The target was NirD, the small subunit of a bacterial nitrite reductase. Its binding site lay along an exposed β-strand and took in the neighbouring strands and loops, where hydrophobic side chains sat among charged ones.

The target had the sequence: MMSTWTKVANVDDVLENGGSCIKVGNEHIAIFNFDNKTVWYAIANTCPHKKQSVLSRGLIGEDGGEPKVACPLHKNAFSLKTGKHLGGNEEWTVKTYPIKVENNEIYLNV

The starting design, a minibinder of 63 residues, had the sequence: PKKSKWNYNGGMPIEVEEKSKNHFDVVIRFKGKVYFHTIIAKSEQELLDKLFDEVERVIKLNQ

Predicted starting complex, target first:
Amino acid sequence: MMSTWTKVANVDDVLENGGSCIKVGNEHIAIFNFDNKTVWYAIANTCPHKKQSVLSRGLIGEDGGEPKVACPLHKNAFSLKTGKHLGGNEEWTVKTYPIKVENNEIYLNV
Amino acid sequence: PKKSKWNYNGGMPIEVEEKSKNHFDVVIRFKGKVYFHTIIAKSEQELLDKLFDEVERVIKLNQ
Repeated sequence: MMSTWTKVANVDDVLENGGSCIKVGNEHIAIFNFDNKTVWYAIANTCPHKKQSVLSRGLIGEDGGEPKVACPLHKNAFSLKTGKHLGGNEEWTVKTYPIKVENNEIYLNV
Repeated sequence: PKKSKWNYNGGMPIEVEEKSKNHFDVVIRFKGKVYFHTIIAKSEQELLDKLFDEVERVIKLNQ
């Protein structure tokens, strides 16, 4: 599938081992990094439970090799790899986005 | 016993370990200090609720 890569930030603009919200067009996208900015994930920032743009402010974590974020509102957790709700509610899947870093610049494929 | 690792805002590593059924030891590192807490929770959502509460408490202690 052919898509465009959009520069959204410099690596130095985001917190190490944390989350940041980026707006691309009308999309609010949460980007997260692990292992001191060596592993990156991007998902929609809107938590599907209450449709609020908050996921970048969640707790990020890993257990058994599954990276995840827990929403700060009602504490629903989602896989950063798949966007799936980890409590098993398939209706609450969060969109994921391809992300890459080149030359200290962060790119999303939206 | 199950272990999980979390981080709040990049600067607060958190380790959670279930030591017995519904009893979780929590270790939070923040601003060079280490905080220990025990959470009793019957579900992951209850655990996360209480974990967020403990995160807030640790932040306030460092204001």

All structures and changes in binding described here were computed predictions rather than experimental observations. In the starting complex, K5 and N7 of the binder's first strand formed backbone hydrogen bonds with target E62 and I60, while its helix lay against target L59, A70, P72 and K75. Each trial modified the best design so far, termed the template.

The first trial introduced W6K into the binder's first strand, where the tryptophan had rested against target L59, I60, G61, K68 and A70. With this mutation, looser binding was predicted. The variant could not be placed on the target with confidence, so its contacts were unknown. A flexible, charged lysine was probably a poor substitute for a broad ring covering a largely nonpolar surface.

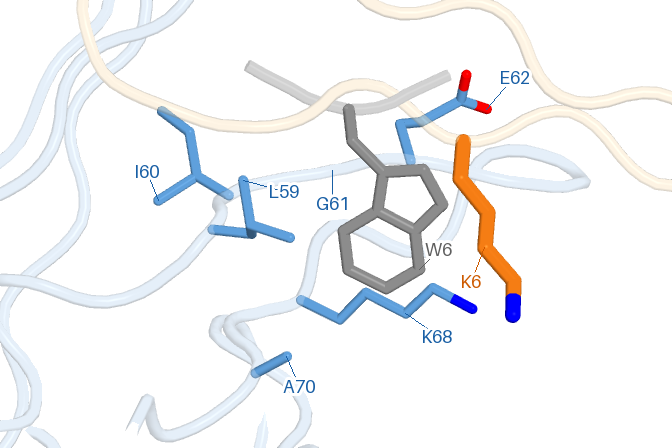
W6K overlaid on the template's pose, with the old side chain in gray, the new one in orange and target L59, I60, G61, E62, K68 and A70 in blue. These views use one predicted model apiece and draw its polar contacts as dashes; the text counts only contacts that most of the models share.

G10S altered a binder loop residue that had only grazed target E16, N17 and G18. The variant was predicted to bind the target worse, and no reliable pose emerged. Since the glycine made so little contact, its value may have lain in the backbone, which can adopt conformations unfavourable to other residues.

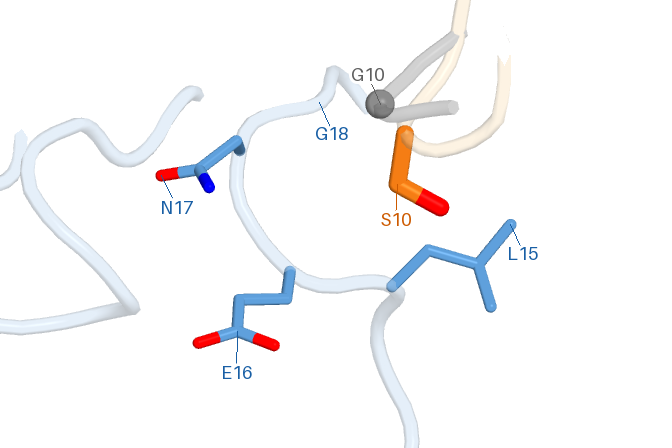
G10S beside target L15, E16, N17 and G18.

The next trial combined S4N+R57K. Binder S4, in the first strand, had lightly touched target E62 and D63, whereas binder R57, in the helix, had no persistent partner on the target. Computed binding was essentially unchanged from the template, which was retained. N4 formed a hydrogen bond with target K68, but binder E44 lost its salt bridge to that lysine, and K57 made no lasting contact. The gain and loss may have offset each other.

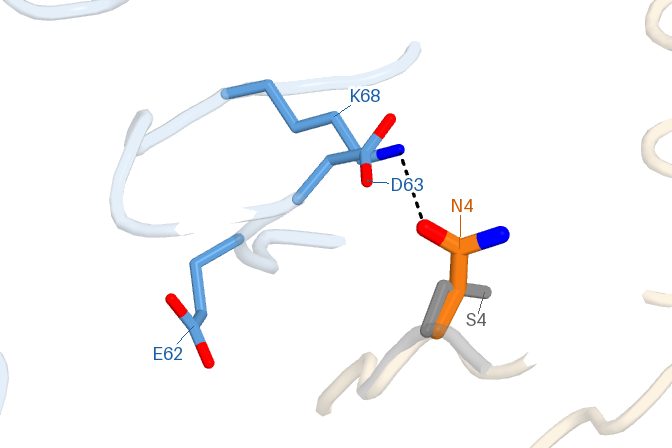
S4N with target E62, D63 and K68.

W6P replaced the strand tryptophan that covered target L59 to G61, K68 and A70. When proline was introduced, modelled binding became far looser, and the complex had no dependable geometry. Proline both removes the aromatic surface and restricts the backbone, so it probably also disturbed the strand pairing on either side, which would account for a heavier penalty than that of lysine.

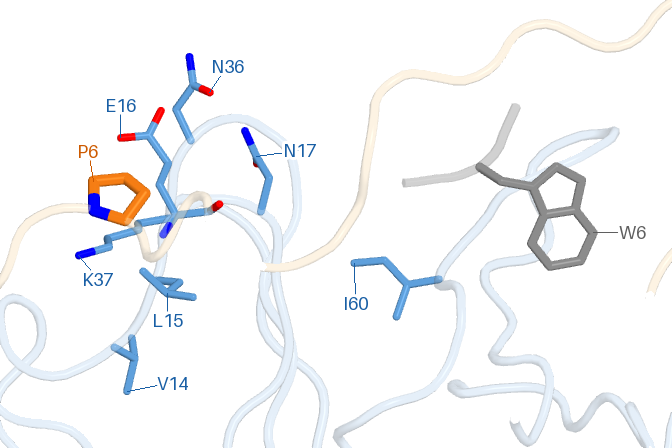
W6P overlaid on the template's pose, with target V14, L15, E16, N17, N36, K37 and I60.

G10Y placed an aromatic residue at the loop position that skirted target E16 to G18. This variant was expected to bind worse than the template, and its placement was uncertain. That side chains as different as serine and tyrosine were both unfavourable suggested that the loss of glycine itself mattered.

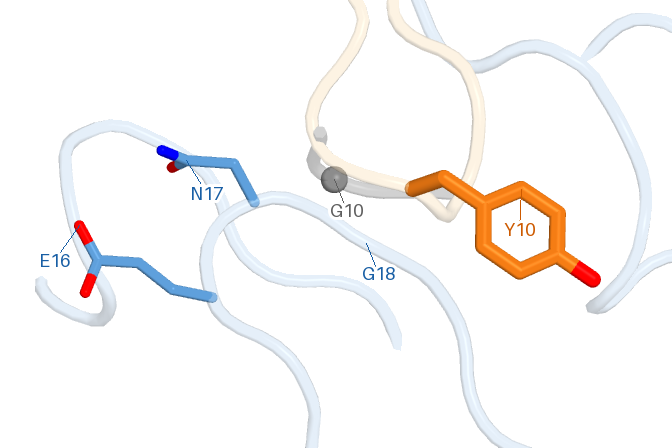
G10Y overlaid on the template's pose, near target E16, N17 and G18.

N7Q lengthened a binder strand residue whose backbone was hydrogen bonded to target I60. The prediction showed no appreciable change from the template, and the mutation was not kept. Q7 preserved the bond and added packing against target N17 and I60. The useful interaction here was probably the main-chain one, which either residue could supply.

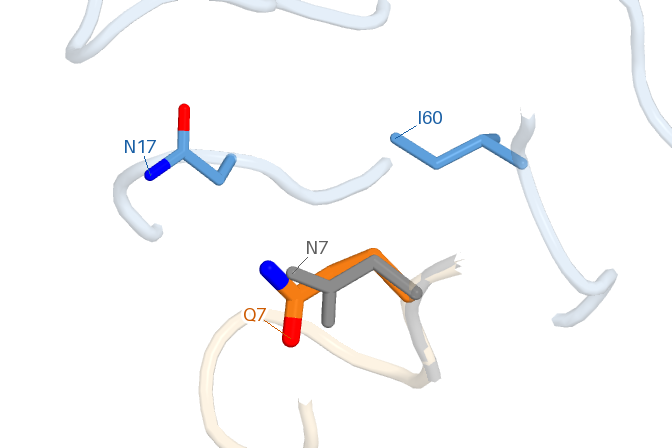
N7Q alongside target N17 and I60.

N9G+F52Y changed two regions of the binder. N9, in the loop, had marginal contact with target L15 and G18, while F52, in the helix, pressed against target L59, A70, P72 and K75. Together the mutations gave far tighter predicted binding, and the variant became the template. Y52 kept those contacts, added target C71 and formed hydrogen bonds to the backbone of L59 and A70; G9 merely brushed L15. Elsewhere, binder K2 lost its salt bridge with target D63, and binder E44 came close to that like charge. Anchoring by the hydroxyl and a more accommodating loop were both plausible causes, which this trial could not separate.

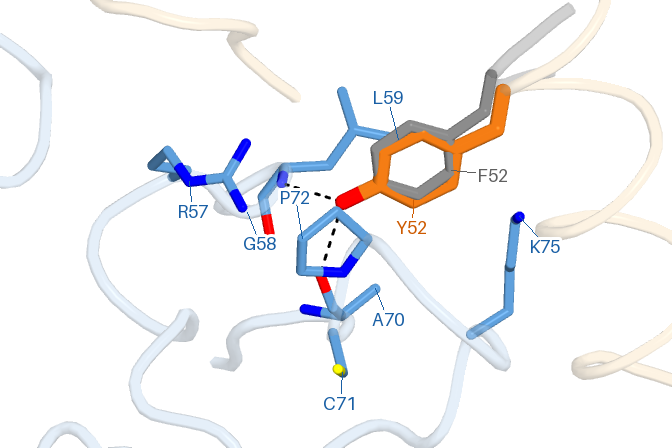
F52Y among target R57, G58, L59, A70, C71, P72 and K75.

On the new template, G10R replaced the glycine bordering target E16, N17 and G18. The variant was predicted to bind far worse. Although R10 lay against target L15, binder S4 lost its packing with target D63, and binder E44 was no longer near D63. These distant changes suggested that the binder had shifted, consistent with a loop that depended on glycine for its shape.

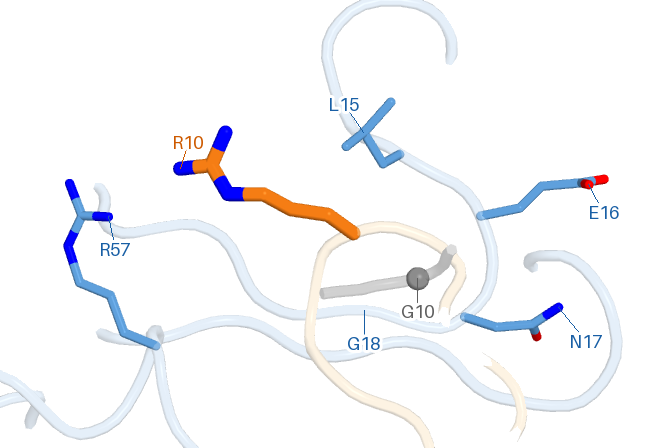
G10R with target L15, E16, N17, G18 and R57.

D49S removed a charge from the binder helix, at a position in only faint contact with target K75. In computed binding it was an improvement on the template, and it was carried forward. S49 touched K75 just as faintly, so the contacts did not explain the gain.

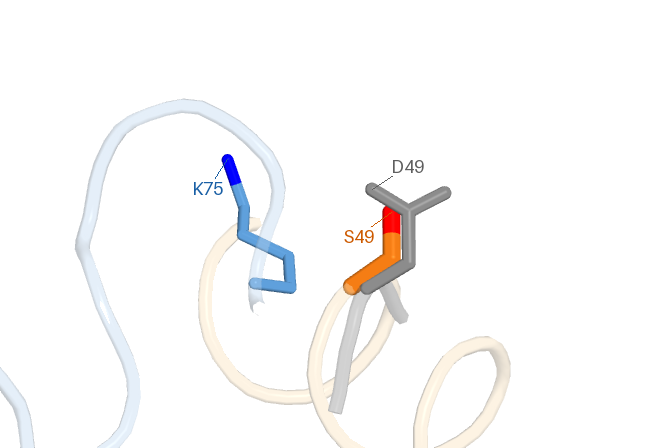
D49S near target K75.

Y52F removed the hydroxyl from the helix tyrosine, which had bonded to the backbone of target L59 and A70 and packed against the surrounding residues. With phenylalanine restored, looser binding was predicted, and tyrosine was retained. The ring still met target L59, A70, C71, P72 and K75, and also reached G58, but both hydrogen bonds were gone. This isolated a contribution from the hydroxyl, probably through those bonds, while leaving open whether N9G had also helped.

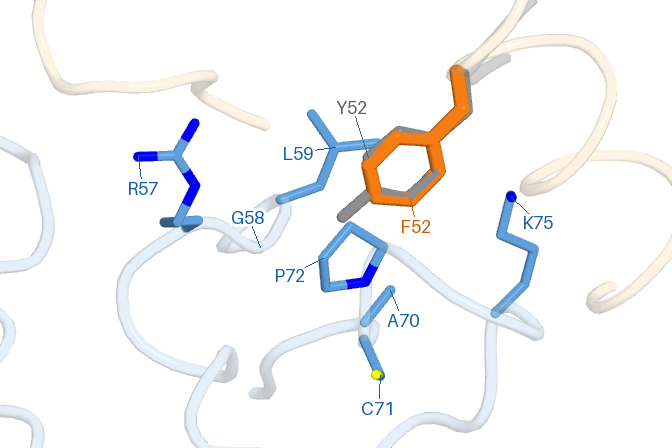
Y52F among target R57, G58, L59, A70, C71, P72 and K75.

K5L+Q45Y paired a strand mutation with a helix mutation. Binder K5 had shared a backbone hydrogen bond with target E62, and binder Q45 had bonded to the backbone of target H74 while leaning on K75. The double variant bound the target worse in the model. L5 maintained the strand pairing, whereas Y45 kept the K75 contact but lost the bond to H74. That loss was a likely cause, although a cost from K5L could not be excluded.

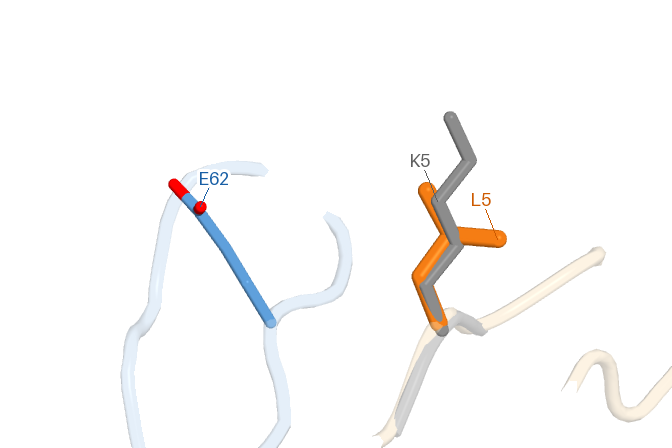
K5L opposite target E62.

L48A+S49K altered adjacent helix residues, of which L48 had packed against target A70 and S49 had scarcely reached target K75. Predicted binding was about level with the template, and neither mutation was adopted. A48 made only glancing contact with A70 and K75, while K49 lay against K75. The long lysine may have compensated for the lost leucine, or each change may simply have had little effect.

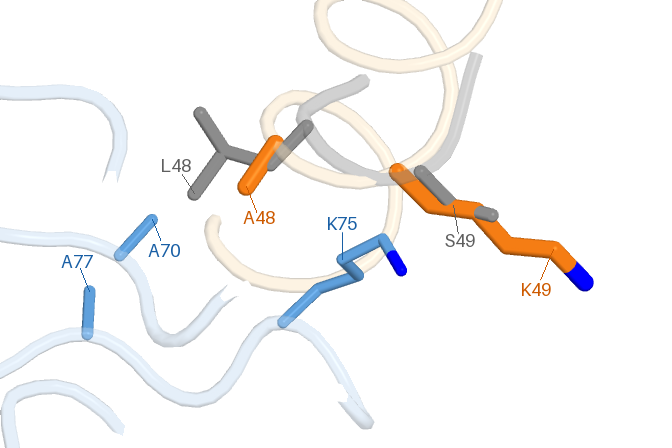
L48A+S49K facing target A70, K75 and A77.

L51V shortened a helix side chain that had rested on target L59. On its introduction, modelled binding loosened. V51 hardly reached L59, and binder L48 also lost its packing against target A70. Valine was apparently too short to fill this part of the interface, despite being hydrophobic.

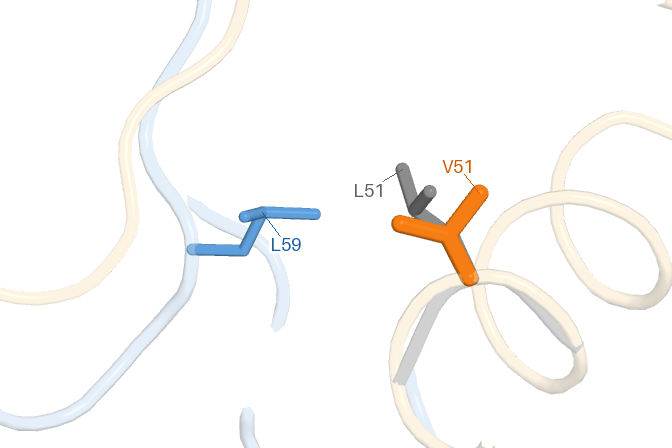
L51V next to target L59.

L48I changed the branching of the helix residue that sat against target A70. This variant was predicted to bind the target better and became the template. I48 contacted both A70 and K75, suggesting that its shape fitted the surface more closely. Given the earlier tolerance of alanine alongside S49K, a large side chain did not appear to be indispensable here.

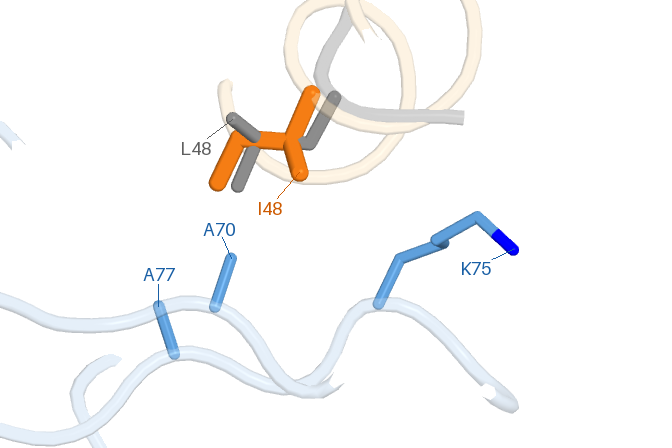
L48I facing target A70, K75 and A77.

L51K put a charged residue in place of the helix leucine adjoining target L59. The computed result was a large regression from the template. K51 still packed against L59, but binder Y8 no longer did. Lysine presumably had the reach that valine lacked, yet brought a charge into a hydrophobic cluster and disturbed its packing.

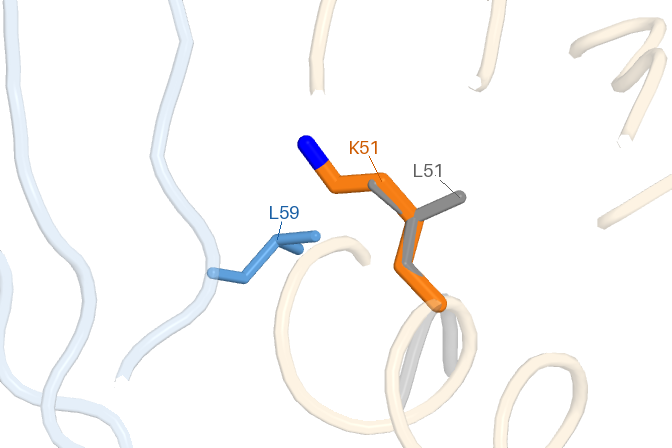
L51K next to target L59.

Q45H replaced the helix glutamine that bonded to the backbone of target H74 and lay against K75. With histidine in place, tighter binding was predicted, and the mutation was kept. H45 preserved both interactions, while binder I48 lost its contact with K75. The contacts alone did not account for the gain, though a more rigid side chain may have made the same hydrogen bond at a lower entropic cost.

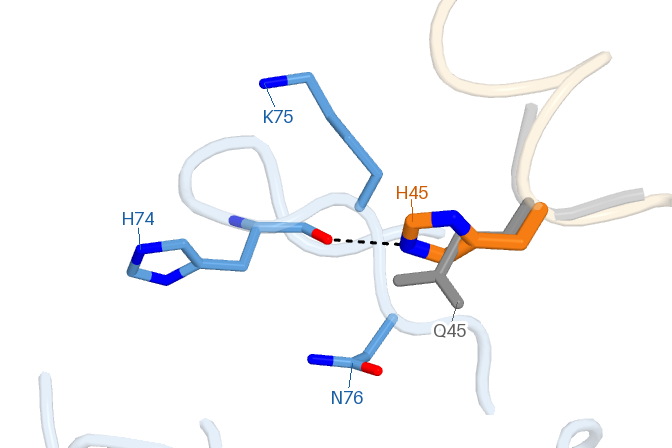
Q45H beside target H74, K75 and N76.

The best design overall carried N9G+Q45H+L48I+D49S+F52Y. It had a confidently modelled interface and was predicted to bind far better than the starting design.

Its sequence was: PKKSKWNYGGGMPIEVEEKSKNHFDVVIRFKGKVYFHTIIAKSEHELISKLYDEVERVIKLNQ

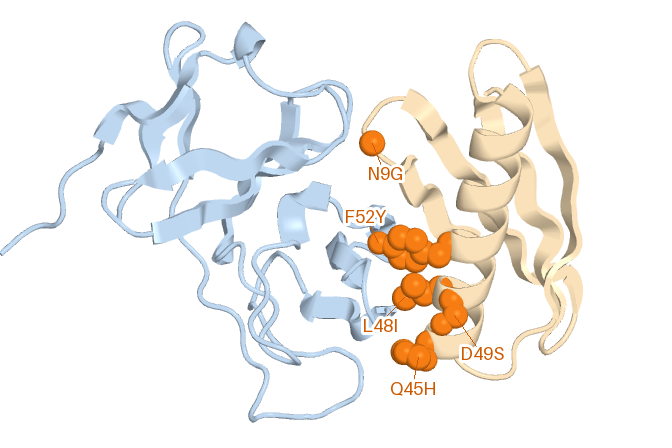
The whole final complex, with the target in pale blue, the binder in pale orange and the side chains that differ from the start as orange spheres.

Taken together, the predictions favoured a binder that paired a strand with target I60 and E62, through the backbone of positions 7 and 5, and surrounded target L59 with W6, Y8, L51 and Y52. Position 6 was best served by its large aromatic ring, position 51 by a nonpolar side chain with the reach of leucine, and position 52 by a tyrosine able both to pack and to bond to the target backbone. Along the rest of the helix, the preferences were for histidine at 45, bonded to target H74, isoleucine at 48, against target A70, and serine over aspartate at 49. In the loop, glycine was preferred at 10 to every replacement tried, whereas glycine at 9 was never assessed alone. The predictions argued against lysine at 6 or 51, proline at 6 and a shortened side chain at 51, and gave little reason to pursue extra peripheral contacts for their own sake.